The starting design is a 118-residue nanobody modelled against a BolA family transcriptional regulator from unclassified Pelagibacteraceae. It lies along a largely helical face of the target, using its framework as well as its CDR loops. All structures and binding outcomes here come from computation, not experiment.

Target sequence: MINCMNLEKIKNLLINISQFEIIKIIDNSSSHASHKGVQGLLNNLTHVEIHVKNPNNLNRLDIHRQIYNNLNSEIELGLHSIEIKILKN

Starting nanobody: QVQLVESGGGLVQPGGSLRLSCAASGFTFSDYYFNWYRQVPGQGLEWVTSILTDGSTRYADSVKGRFTVSRDNPKSTVSLQMNSLKPEDTGVYYCMAYDKANPNNTHWGQGTQVTVSS

The two are predicted to dock like this:
């Protein structure tokens, strides 16, 4: 439940991106968590994987910068692994 | 007007060290959070570390314990001390700054190349 709210938070932060499509956001925090005491409070996503489609042929750097520009608040809160996968069209 | 200039990159052997510097101008340095990102060859950007206005720091898992970020507000400079370097640390390192009060107001440097190779 808390993870569903955290993923919706990420989705909302990225909602205004229009030049490429956010297809999927995956919470990988549990697959990298070895520490029950590091769950934090309500907002501590630590590891996410974001899948995108690039119909407008933006370069990879531009896609990554747009995503990172919108996730500054989450990095402050403990997000420290963001994996971005650009899917085939 | 706003400018971020990275320096200190170079070629170093595995196990070596480098210290990167990011010189900032055109804004009130003490109001800004700073990030380091790196572009690994053939890939996009990977977040490396952040330093907040109160001096608190965040690190990616892949660099934790090896890298240390610091800021010098009087000199308007952010530094990244990189120790125990691995070939996987090779890439272009970018300094990025954003305003805590308006986090979408972001600025990127042009990058500095780090190559870890024997």
């Amino acid at each position: 439940m808390i993870n569903c709210m955290n993923l919706e938070k990420i989705k909302n932060l990225l909602i205004n991106i229009s030049q490429f499509e956010i297809i999927k956001i995956i919470d990988n925090s549990s697959s990298h968590a070895s520490h029950k005491g590091v769950q934090g409070l309500l907002n501590n996503l630590t590891h996410v994987e974001i899948h995108v489609k690039n119909p407008n042929n933006l370069n990879r750097l531009d896609i990554h910068r747009q995503i990172y520009n919108n996730l500054n608040s989450e990095i402050e809160l403990g997000l420290h692994s963001i994996e971005i996968k650009i899917l085939k069209n | 007007q706003v400018q971020l200039v990275e320096s200190g990159g170079g070629l170093v052997q595995p196990g070596g060290s480098l210290r990167l510097s990011c010189a900032a101008s055109g804004f009130t340095f003490s109001d800004y959070y700073f990030n380091w990102y790196r572009q690994v060859p053939g890939q996009g950007l990977e977040w490396v570390t952040s330093i907040l206005t109160d001096g608190s720091t965040r690190y990616a898992d892949s660099v934790k314990g090896r890298f240390t970020v610091s800021r010098d507000n009087p000199k308007s400079t952010v530094s990244l001390q990189m120790n125990s370097l691995k070939p996987e640390d090779t890439g272009v390192y970018y300094c990025m700054a954003y305003d805590k009060a308006n986090p979408n107001n972001t600025h990127w440097g042009q990058g500095t190349q780090v190559t870890v190779s024997s």

Residues are numbered sequentially along each chain, not by an antibody scheme. In the binder's framework, L45 nestles against target L61, H64, R65 and Y68, while Y37 rests on Y68 and W47 on Y68, I75 and H80. Binder W108 lies against target R65 and, like T106, hydrogen-bonds to N69. Target N72 makes hydrogen bonds with binder N35 and the backbone of P103, and target E76 meets binder Y33, R58 and Y98. Each variant is built on and compared with the incumbent, the best design so far.

The first variant, R58K in CDR2, leaves predicted affinity about the same. Lysine keeps the arginine's hydrogen bond to the backbone of target E76 and also packs against that residue. Elsewhere, binder N35 loses its bond to N72 and W47 its contact with Y68, so gains and losses may offset each other. The starting design remains the incumbent.

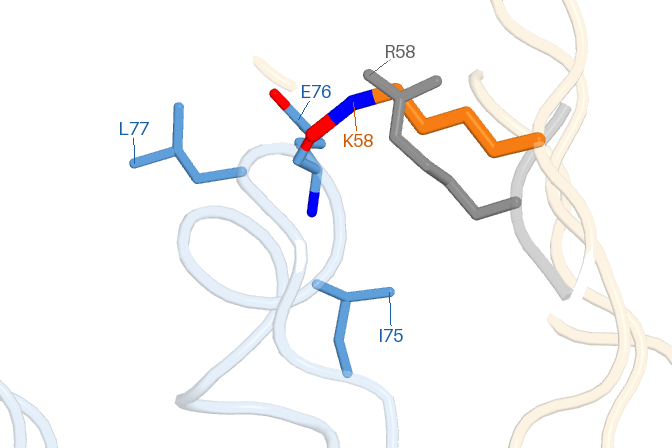
R58K beside target I75, E76 and L77, with the old side chain in gray, the new one in orange and target residues in blue. In every panel, a dashed line is a polar contact in that particular model; only those that persist from model to model count as bonds in the text.

With S50K, also in CDR2, predicted affinity decreases. The small serine only grazes target I75, and with lysine the complex cannot be modelled reliably, so there are no new contacts to interpret. One possibility is that a charged group is costly to bury beside the nonpolar isoleucine. The change is dropped.

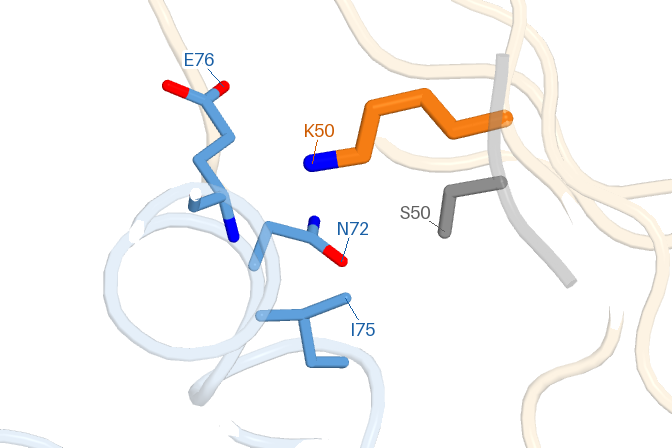
S50K with target N72, I75 and E76.

N104E in CDR3 makes no appreciable difference to predicted affinity. The asparagine brushes target N69 and N70, whereas glutamate finds no lasting partner. The hydrogen bonds from binder P103 to N72 and from T106 to N69 also disappear, suggesting that neither is indispensable. The incumbent stays.

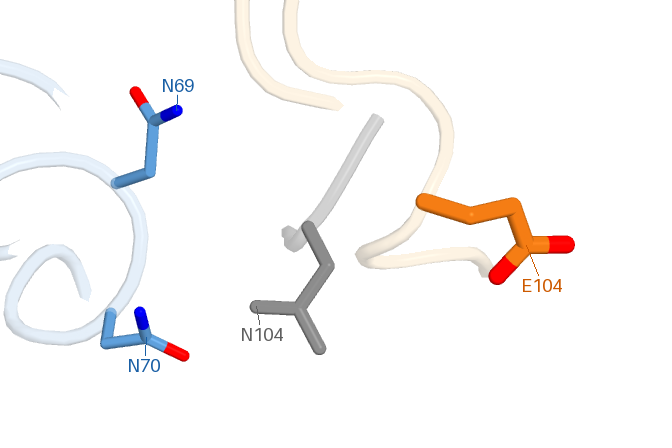
N104E with target N69 and N70.

For R58H, predicted affinity is again level with the incumbent's. The shorter histidine gives up the hydrogen bond to the backbone of target E76 and only skims that residue, and binder P103 loses its bond to N72. The reach of a long side chain at position 58 seems to add little. Arginine is retained.

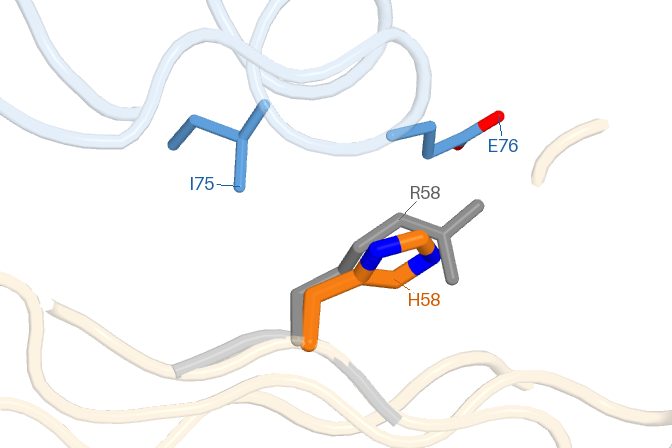
R58H with target I75 and E76.

T106Q in CDR3 decreases predicted affinity. Threonine both packs against target N69 and hydrogen-bonds to it, while the glutamine variant yields no dependable binding arrangement. Since N104E lost that hydrogen bond without penalty, the trouble may lie in fitting a longer, more flexible side chain here. Threonine stays.

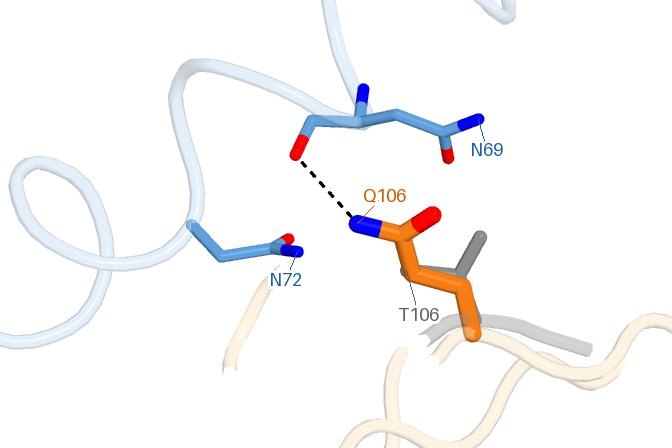
T106Q with target N69 and N72.

With Y33G in CDR1, predicted affinity increases. The tyrosine lay against target E76, glycine makes no persistent contact, and binder W47 also loses its packing on Y68. These losses do not explain the gain. Removing the ring may relieve crowding around E76 or let the neighboring loops settle differently. This variant becomes the incumbent.

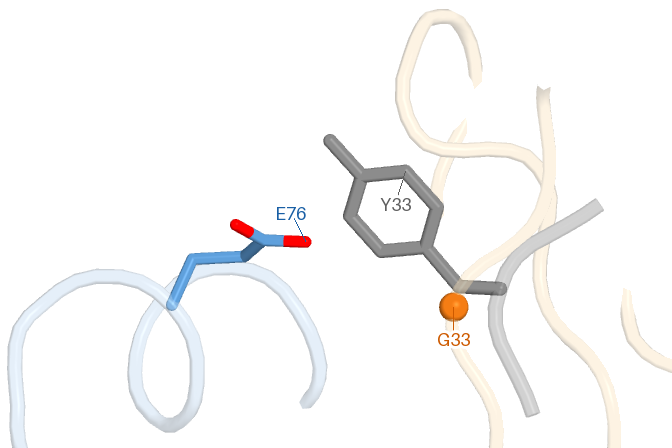
Y33G with target E76.

Adding L52K in CDR2 decreases predicted affinity. Both leucine and lysine pack against target E76, but the salt bridge that binder K100 makes with E76 in the incumbent is lost, and a new contact between binder R58 and target G78 evidently does not compensate. A positive charge near a glutamate looks attractive, yet this one may disturb an existing pairing without replacing it. Leucine is kept.

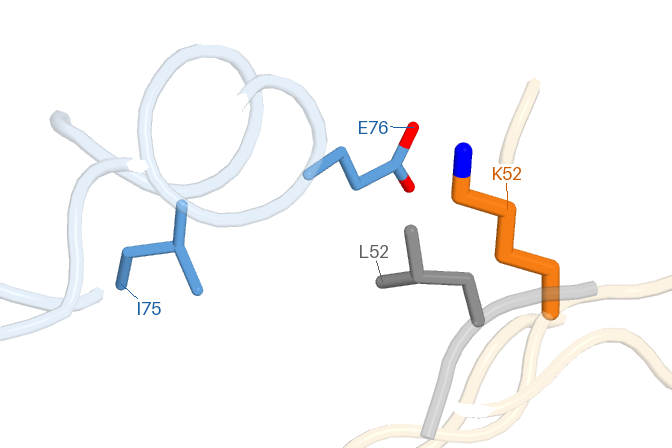
L52K with target I75 and E76.

Predicted affinity holds steady with Y59L in CDR2. Tyrosine has only a glancing contact with H80, in a target loop, and leucine has no consistent contact at all. The aromatic ring appears to contribute little at this edge of the interface, and the incumbent is unchanged.

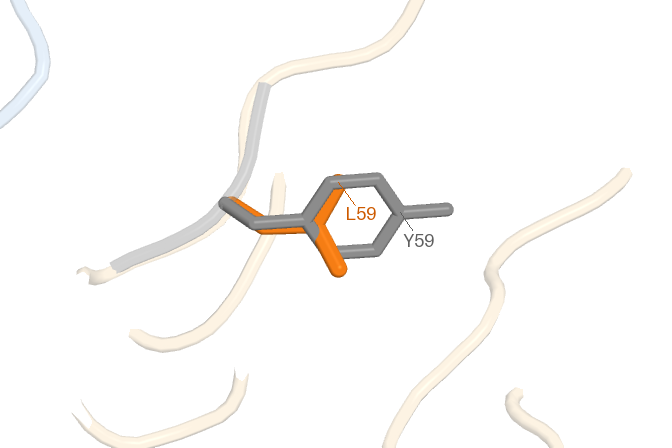
Y59L, with no target residue close enough to be drawn.

M96F, at the base of CDR3, has little effect on predicted affinity. Methionine lightly touches target Y68, N69 and N72, while phenylalanine packs firmly against N72. Meanwhile binder P103 loses its backbone bond to N72 and T106 its packing on N69. The rigid ring may gain its contact at its neighbors' expense, and it is not adopted.

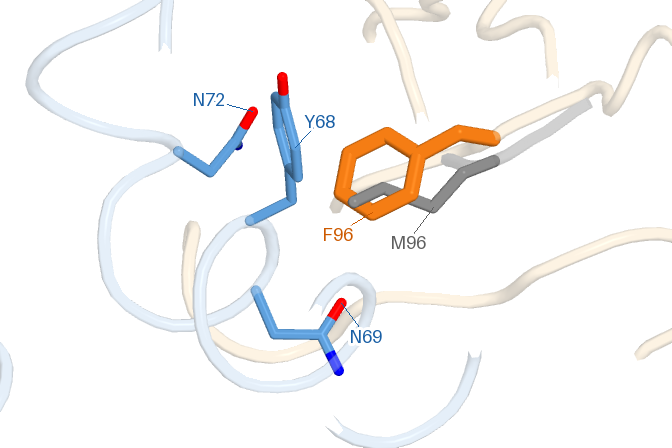
M96F with target Y68, N69 and N72.

N104G leaves predicted affinity essentially where it was. The asparagine's faint contacts with target N69 and N70 shrink to a faint contact with N69. Together with the glutamate variant, this suggests that the side chain at position 104 does little for the interface. The incumbent still carries only Y33G.

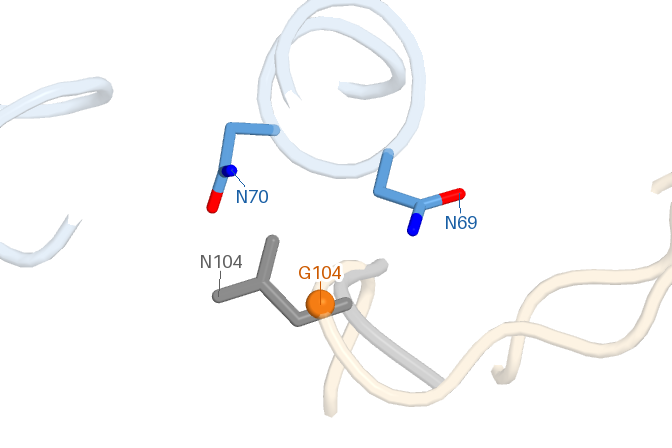
N104G with target N69 and N70.

With S50M, predicted affinity increases greatly. Where serine scarcely reached target I75, methionine packs against N72, I75 and E76. Its flexible, nonpolar side chain probably fills space that serine left empty, covering the isoleucine and the carbon portions of the polar residues. Lysine is similarly long but fared worse here, albeit with Y33 still present, so length alone seems insufficient and the absence of charge likely matters. Y33G+S50M is the new incumbent.

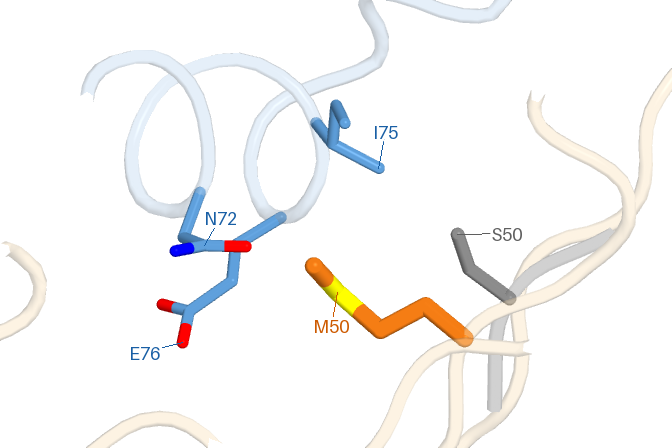
S50M with target N72, I75 and E76.

D99Y in CDR3 produces no clear shift in predicted affinity. Neither aspartate nor tyrosine keeps in contact with the target, although the adjacent binder residues Y98 and K100 both reach E76. Even a large change in size and charge can count for little when the side chain has no partner. The change is not carried forward.

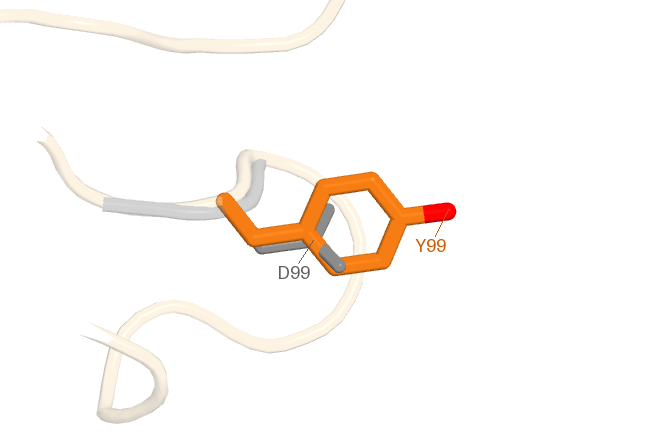
D99Y, with no target residue near enough to be shown.

For Y59D, predicted affinity stays much the same. Aspartate, like tyrosine, makes only marginal contact with target H80. A carboxylate can pair with histidine, but no such interaction appears in the model, and tyrosine remains.

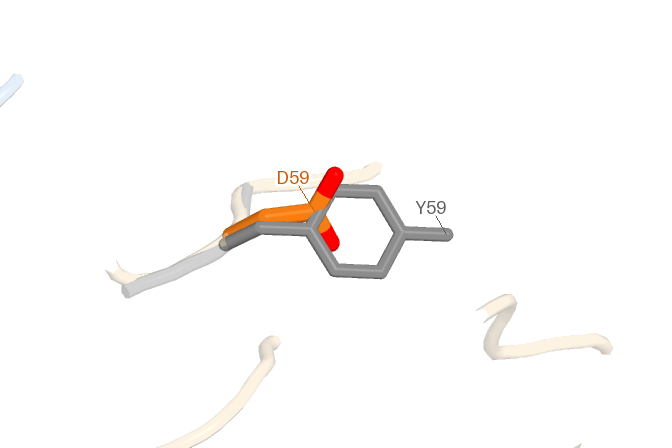
Y59D, with no target residue within drawing range.

P103T in CDR3 is neutral for predicted affinity. Threonine preserves the hydrogen bond that proline makes to target N72. That bond uses the binder's backbone, so it can survive a change of side chain, and proline's rigidity does not seem necessary to position it. The incumbent stands.

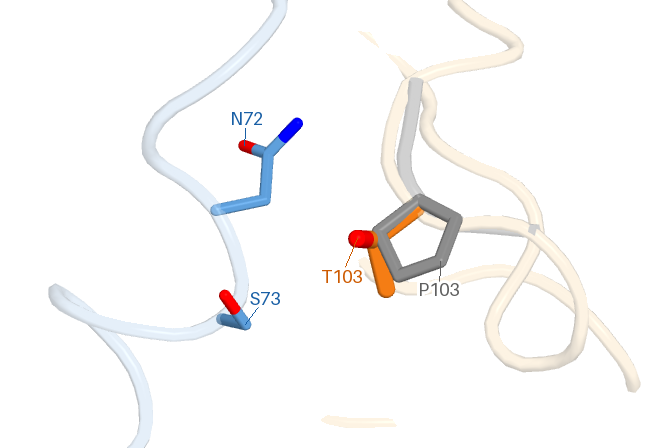
P103T with target N72 and S73.

With P103Q, predicted affinity also shows no real change. Glutamine keeps the backbone bond to target N72, packs against S73, and adds hydrogen bonds to the S73 backbone and to E76. The richer set of contacts brings no evident reward, perhaps because these bonds replace ones to water and require a flexible side chain to hold still. Proline is retained.

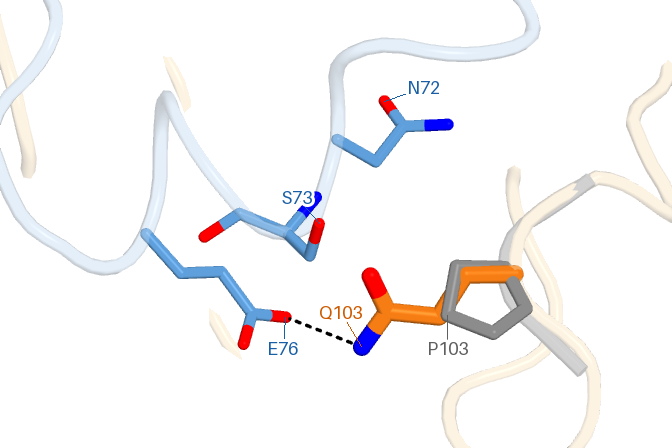
P103Q with target N72, S73 and E76.

Y59R leaves predicted affinity about unchanged. Arginine just brushes target H80, as tyrosine does. Aromatic, aliphatic, acidic and basic residues all perform alike at position 59, as expected for a side chain on the fringe of the interface. The incumbent is kept.

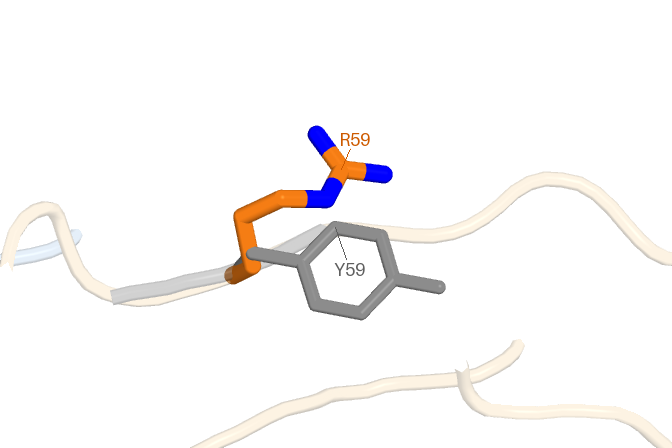
Y59R, with no target residue close enough to appear.

The best design overall is therefore Y33G+S50M. Its predicted affinity is far higher than that of the starting nanobody, and its interface is modelled with confidence.

Final nanobody: QVQLVESGGGLVQPGGSLRLSCAASGFTFSDYGFNWYRQVPGQGLEWVTMILTDGSTRYADSVKGRFTVSRDNPKSTVSLQMNSLKPEDTGVYYCMAYDKANPNNTHWGQGTQVTVSS

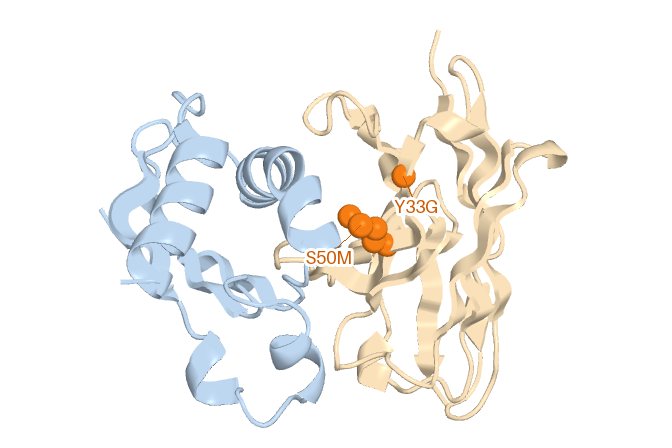
The whole final complex, with the target in pale blue, the binder in pale orange and the side chains that differ from the start as orange spheres.

Against this target, the predictions favor a binder that covers the helical surface from L61 to E76 with nonpolar side chains and supplies polar partners alongside them. Binder Y37, L45, W47 and W108 provide aliphatic and aromatic packing on target L61, H64, R65, Y68, I75 and H80. N35 and the P103 backbone hydrogen-bond to target N72, and T106 and W108 to N69. The framework residues were never varied, so their importance is inferred from their contacts.

The clearest predicted preferences lie around target N72, I75 and E76. Binder position 50 does best with a long, uncharged methionine, and position 33 does better with glycine than tyrosine. Methionine was tested only alongside G33, so its benefit may depend partly on that neighbor. Target E76 is well served by packing from L52, a hydrogen bond from Y98 and a salt bridge from K100, while position 106 suits a compact threonine. The predictions argue against lysine at 50 or 52 and glutamine at 106, and show little to gain from the changes tried at 58, 59, 96, 99, 103 and 104. They favor filling space with well-matched nonpolar surface over simply adding charges or hydrogen bonds.